A minibinder for a Lactococcus nucleotidyltransferase domain-containing protein

Target sequence: MILTIEEITKKVAPIAKKYNLKEVYLFGSYARGEAREDSDIDLLYVKFDNSMSLTTKYMLLDELEDSLGKKVDLVSLQAFVMNKKVPGTDEILENIEQEREEIYAA

Starting binder, 80 residues: QVPIELVEKENGTYIYYVPELGTWIAVDLNDHEIIIKSPNGFDFLYLYDEDELEEDMEERGFDPTMIEVLKRVLEEVERQ

Predicted structure:
């Protein structure tokens, strides 16, 4: 199945609130309208805090995947910015900024 | 063994370069994420325990050489 952005937003928003996330964006094939039946859902998140425990990250990921019924690629914007010395990071961040859909804001 | 080079270590982030594979590996201990940039593009992984991470990489179709290289990177990160 291929979820709509509205369905993704409805399922993600309460989980994002529960885990006290600041912002969540949809990116990748779903944001571009190019998703296939086997596409993962790509989510970019921003935290209020500087870090998240491994246990909390697993719980967040599990809840998202259970709610969406799809594999989720959960990517921290804060962590991605720290990796800017990896070649191609700036181009990927620009592409994400152009295509992303805000699906949650605290 | 395929050589790995530590490029950066700052604020819980470790970036390695693998010259023979043209590949960068970034390990973020703050959010438990791994980014791999190879000639094929970017891959995003979670910093699972070693057995679980190996299984995830096998399911994603990673080359055994890349899996071994990532394990060595993670061992180096642990020694830091």
């Amino acid at each position: 199945m291929i979820l709509t952005i509205e369905e993704i937003t409805k399922k993600v928003a309460p989980i994002a609130k529960k885990y006290n996330l600041k912002e969540v964006y949809l990116f990748g094939s779903y944001a571009r309208g190019e998703a296939r039946e086997d596409s993962d859902i790509d989510l970019l998140y921003v935290k209020f805090d500087n870090s998240m425990s491994l246990t909390t990250k697993y719980m967040l990921l599990d809840e998202l995947e259970d709610s969406l019924g799809k594999k989720v690629d959960l990517v921290s914007l804060q962590a991605f910015v720290m990796n800017k010395k990896v070649p191609g990071t700036d181009e990927i961040l620009e592409n994400i900024e152009q295509e992303r859909e805000e699906i949650y804001a605290a | 063994q395929v050589p790995i080079e530590l490029v950066e270590k700052e604020n819980g982030t470790y970036i390695y370069y693998v010259p023979e594979l043209g590949t960068w590996i970034a390990v973020d201990l703050n959010d438990h994420e791994i980014i791999i940039k190879s000639p094929n593009g970017f891959d995003f992984l979670y910093l699972y325990d070693e057995d679980e991470l190996e299984e995830d990489m096998e399911e994603r179709g990673f080359d055994p050489t890349m899996i071994e290289v990532l394990k060595r990177v993670l061992e180096e990160v642990e020694r830091q």

The site on this Lactococcus protein includes a strand (D73 to S76), a helix carrying L54, K57 and L61, a helical turn around A79 and F80, and loops near M52 and V86. The binder faces it mainly with its own strands and loops. All structures and outcomes here are computed, not measured. Each mutant is built on the best design so far, the current lead, and compared with it.

Problem: Is E8L+E59I predicted to weaken or strengthen association with the target?

Solution: Neither. Binder E8, on the first strand, and E59, on a helix, form salt bridges with target K85 and K71. L8 still rests against K85, while I59 makes no lasting contact. The two bridges appear dispensable, but the mutant is not kept.

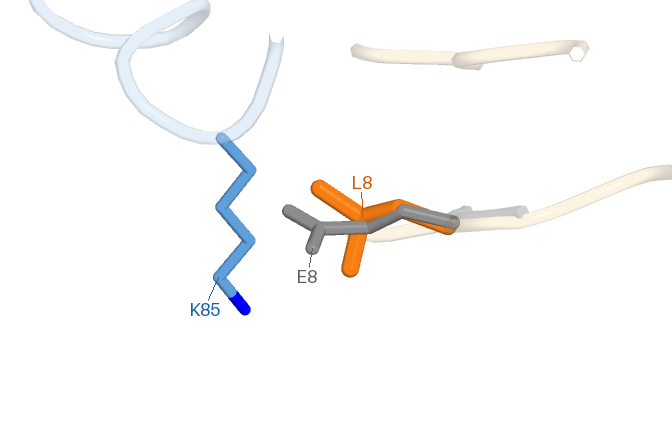
E8L beside target K85, with the old side chain gray, the new one orange and the target blue. Dashes in these pictures mark polar contacts in a single prediction; some don't hold up in repeat predictions, and the text doesn't count them.

Problem: How would K37S change the binder's modelled engagement with the target?

Solution: It strengthens engagement. On the binder's fourth strand, K37 lies against target V86, whereas S37 hydrogen-bonds to the backbone of target P87. A long, charged side chain may be a poor neighbor for this largely nonpolar stretch of loop. This mutant becomes the current lead.

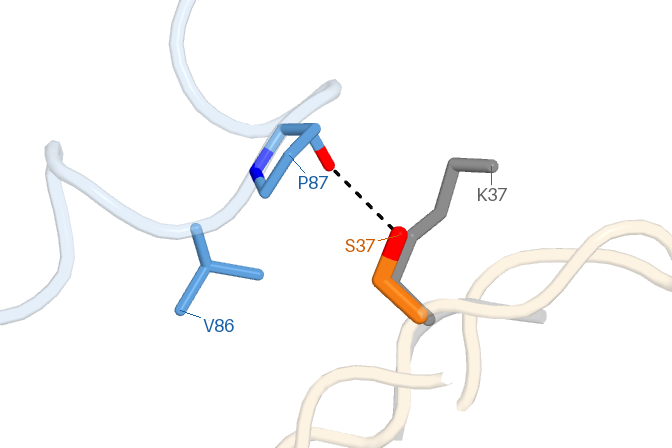
K37S with target V86 and P87.

Problem: Is E33L predicted to improve on the current lead?

Solution: No, they are roughly equal. Binder E33, also on the fourth strand, makes a salt bridge with target K57 and a hydrogen bond to the backbone of target S76. Leucine can form neither and only grazes the target. A new hydrogen bond from binder D28 to target N83 may compensate. E33 stays.

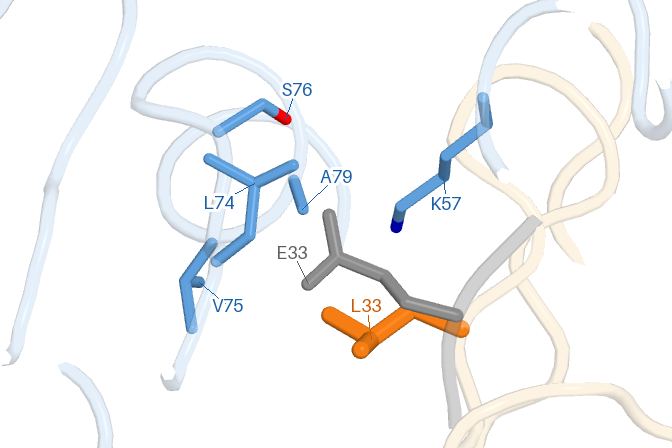
E33L with target K57, L74, V75, S76 and A79.

Problem: Does A26M strengthen predicted binding?

Solution: No, binding gets weaker. Binder A26, on the third strand, sits against target N83. Methionine keeps that contact, but binder I35 loses its own with N83, suggesting that the longer side chain crowds this spot. The mutation is dropped.

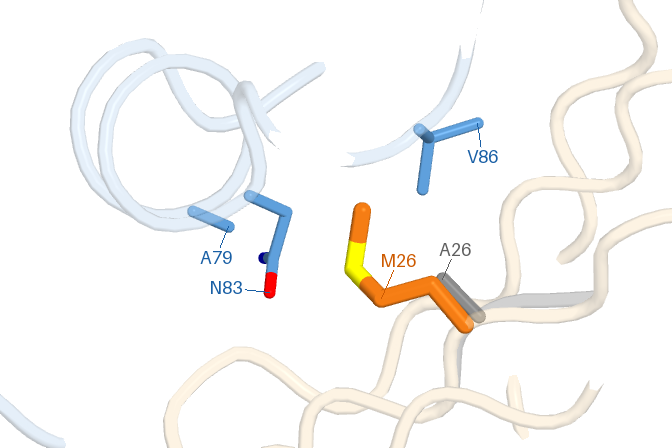
A26M with target A79, N83 and V86.

Problem: Suppose someone swaps in D28Y+E33I. Would that be an upgrade for predicted binding?

Solution: No, a large downgrade. The pair puts a bulky ring where binder D28, on the third strand, meets target A79, and removes E33's salt bridge with target K57. The complex cannot be placed reliably, so new contacts are unknown and neither mutation can be singled out. Both are discarded.

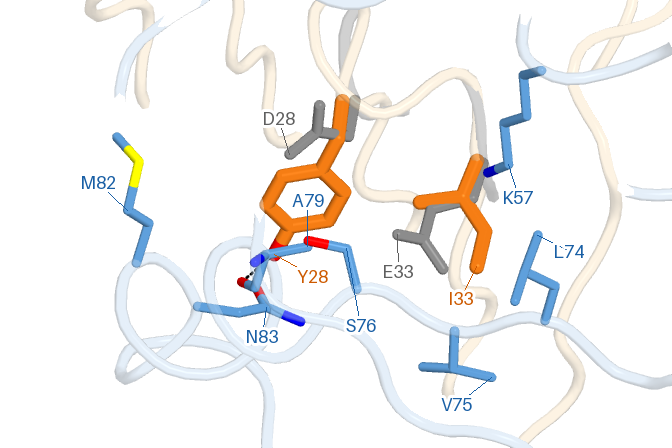
D28Y+E33I with target K57, L74, V75, S76, A79, M82 and N83.

Problem: Is D31L expected to weaken or strengthen the association?

Solution: It weakens it. From a binder loop, D31 forms a salt bridge with target K47 and hydrogen bonds with target Y45 and S76. Leucine gives these up and leans on target N50, S51, Q78 and A79. Nonpolar bulk apparently cannot replace a carboxylate among these polar partners, and D31 stays.

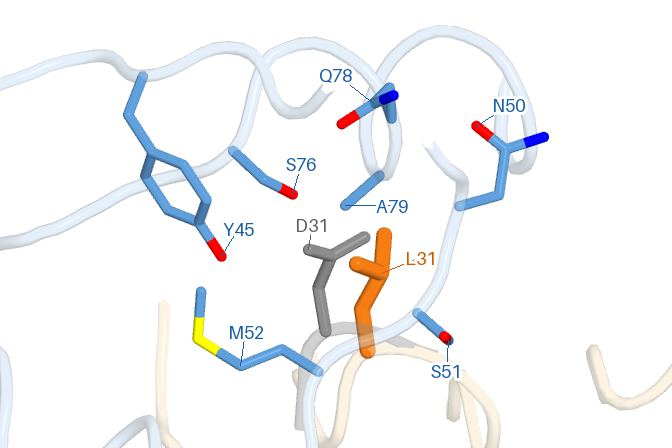
D31L with target Y45, N50, S51, M52, S76, Q78 and A79.

Problem: How would F42D change predicted engagement?

Solution: It weakens engagement. Binder F42, on the fifth strand, nestles against target F80, G88, T89 and I92. Aspartate reaches only I92. The likely cost is lost packing together with a charge placed on a mostly hydrophobic patch, and F42 is retained.

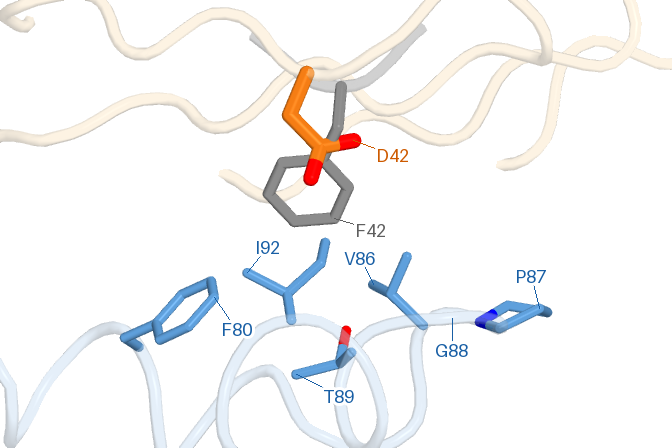
F42D with target F80, V86, P87, G88, T89 and I92.

Problem: Is E8A+F44Y a predicted improvement on the current lead?

Solution: No, it is about level. Binder A8 gives up the salt bridge and only brushes target K85. On the fifth strand, binder F44 contacts target V75 and F80, while Y44 holds no consistent contact. The contacts do not explain why these losses cost so little. Neither mutation is kept.

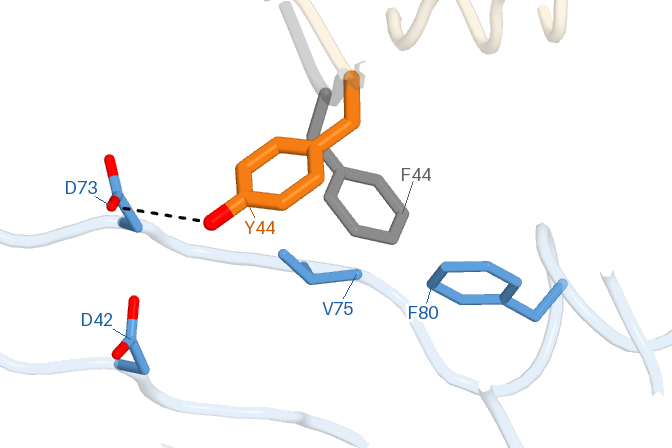
F44Y with target D42, D73, V75 and F80.

Problem: Does E33K+F44L strengthen modelled binding?

Solution: No, binding gets much weaker, and no trustworthy arrangement of the complex emerges. Binder K33 could repel target K57, glutamate's former partner, and L44 removes the ring that meets target V75 and F80. Either or both may be responsible. The pair is rejected.

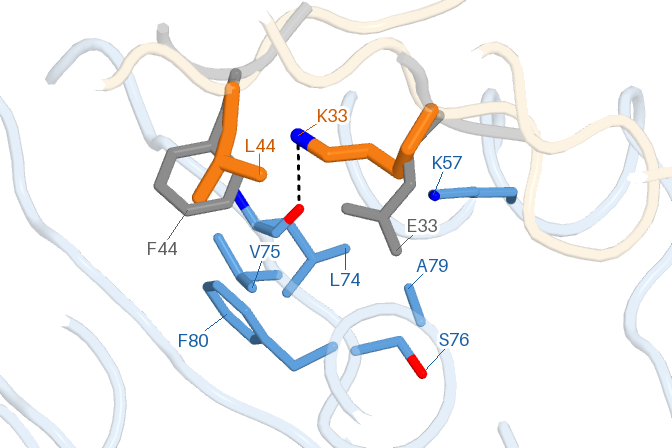
E33K+F44L with target K57, L74, V75, S76, A79 and F80.

Problem: Suppose D28S goes in. Is that an upgrade for predicted binding?

Solution: No, more of a wash. Serine makes only glancing contact with target A79, where aspartate sits snugly, while binder E10 and T13 pick up target M82. The negative charge at binder position 28 seems unnecessary, though the current lead is unchanged.

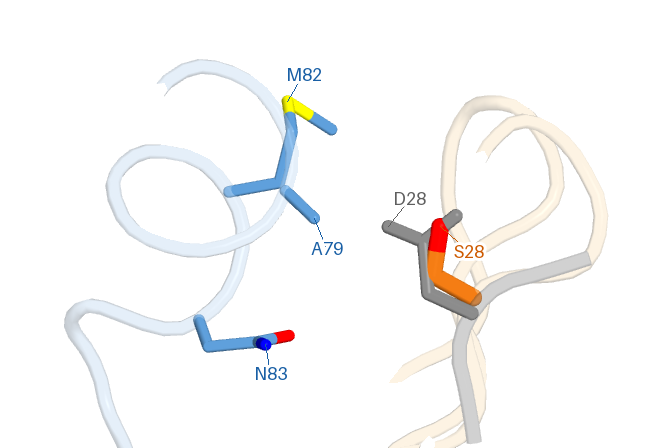
D28S with target A79, M82 and N83.

Problem: Does D28V weaken or strengthen the computed association?

Solution: It weakens it. Valine just skims target A79 and N83, binder A26 loses touch with N83, and binder D31 loses its hydrogen bond to target Y45. Since serine is tolerated despite also losing that bond, the position may prefer a small polar side chain to a branched nonpolar one. D28 stays.

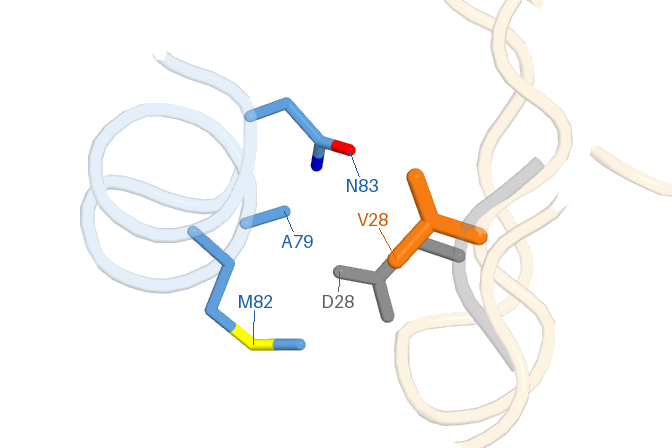
D28V with target A79, M82 and N83.

Problem: How would S37G alter expected engagement?

Solution: It leaves engagement about unchanged. Binder G37 has no hydroxyl to bond to the backbone of target P87 and hardly meets the loop. The earlier gain from K37S therefore probably owes more to removing lysine than to that hydrogen bond. Serine is carried forward.

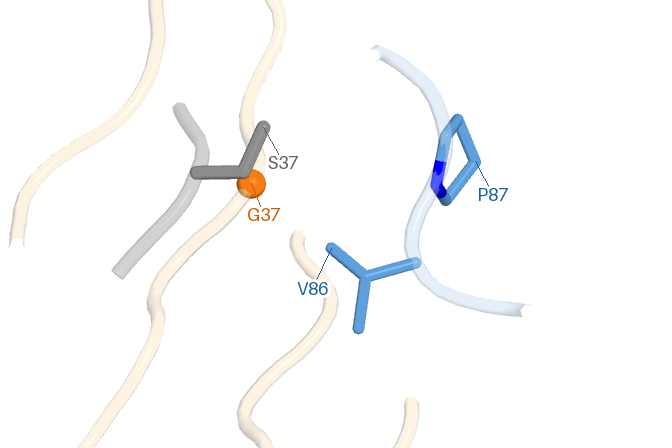
S37G with target V86 and P87.

Problem: Would L47Y be predicted to improve on the current lead?

Solution: No, the two are roughly equal. At this binder loop position, leucine and tyrosine alike have only marginal contact with target L54, so the ring seems to find little to grip. L47 remains.

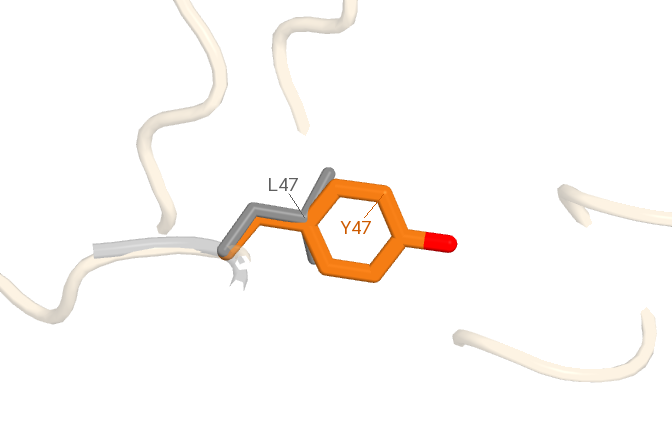
L47Y, with no target residue near enough to be drawn.

Problem: Does A26S+Y46Q strengthen predicted binding?

Solution: Yes, greatly. Binder S26 turns simple contact with target N83 into a hydrogen bond while staying small. On the fifth strand, binder Y46 lies against target K57, L61 and L74 and bonds to the backbone of V72 and L74. Q46 loses the V72 bond, keeps the L61 and L74 interactions, and hydrogen-bonds to K57. Both new side chains plausibly suit their polar partners, but neither is tested alone, so the credit cannot be divided. This mutant becomes the current lead.

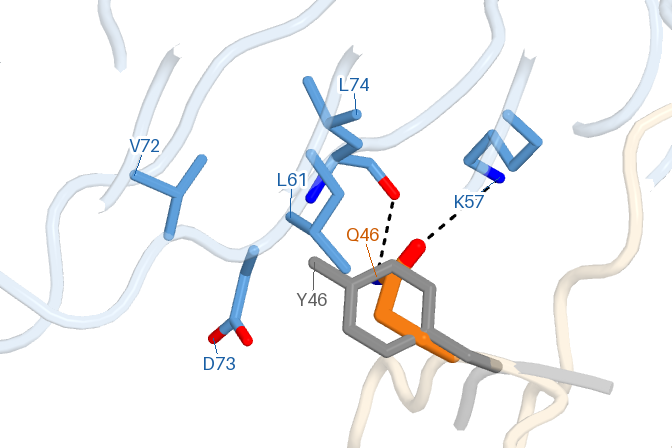
Y46Q with target K57, L61, V72, D73 and L74.

Problem: Suppose someone swaps in I35F. Is modelled binding upgraded?

Solution: Yes, an upgrade. On the fourth strand, binder I35 touches target F80 and N83, and phenylalanine extends that reach to V86 and I92. Binder F42 gives up target F80 and G88, and binder S37 loses its hydrogen bond, but fuller coverage of the hydrophobic patch apparently outweighs this. The mutant is the new current lead.

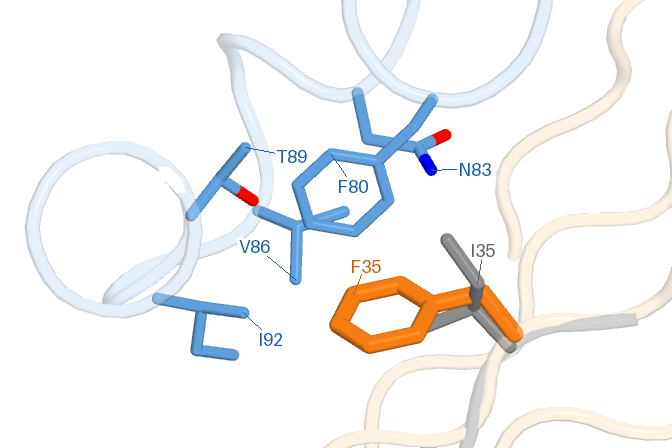
I35F with target F80, N83, V86, T89 and I92.

Problem: Is N30V predicted to weaken or strengthen the association?

Solution: It weakens it sharply. Binder N30 rests against target S51, and its backbone hydrogen-bonds to that of target M52. Valine loses both interactions, and neighboring binder D31 also loses its bond to M52. Asparagine readily adopts turn conformations that branched valine disfavors, so the binder loop may be distorted. N30 stays.

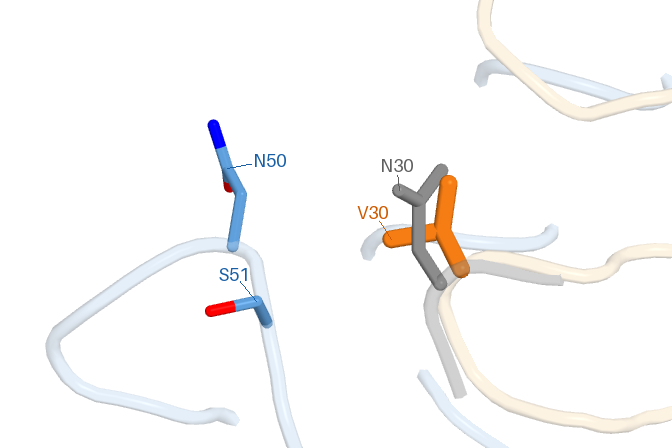
N30V with target N50 and S51.

The best design overall carries A26S+I35F+K37S+Y46Q. It is predicted to bind far better than the starting binder, and its interface is modelled with confidence.

Final sequence: QVPIELVEKENGTYIYYVPELGTWISVDLNDHEIFISSPNGFDFLQLYDEDELEEDMEERGFDPTMIEVLKRVLEEVERQ

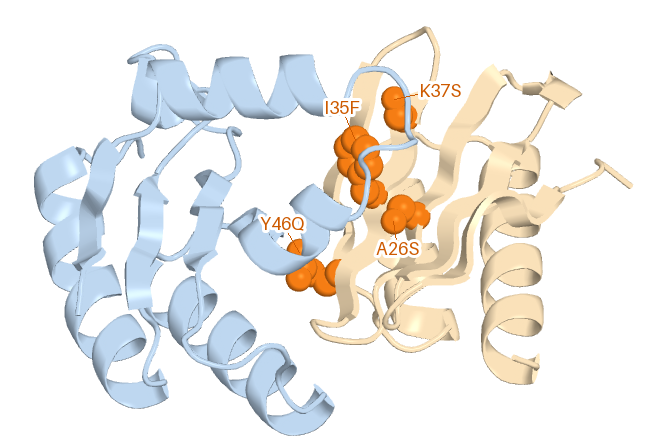
The final complex, with the target pale blue, the binder pale orange and the side chains that differ from the start as orange spheres.

For this target, the predictions favor hydrophobic cover over F80, V86 and I92, supplied by aromatic rings at binder positions 35 and 42. Binder F44 adds contact with target V75 and F80, although tyrosine there is tolerated alongside E8A. Next to the patch, they favor a small residue such as serine or glycine at binder position 37.

Elsewhere the predictions favor polar partners: binder N30 against the target's M52 loop, D31 toward target K47 and S76, and, as a pair, S26 toward target N83 and Q46 toward target K57 and L74. Binder position 28 does best with aspartate or serine. Binder E33 pairs with target K57, yet leucine serves about as well, and the salt bridges from binder E8 and E59 appear optional.

The changes they disfavor in the binder are methionine at 26, valine at 28 or 30, leucine at 31, aspartate at 42, a return to lysine at 37, and the combinations D28Y+E33I and E33K+F44L.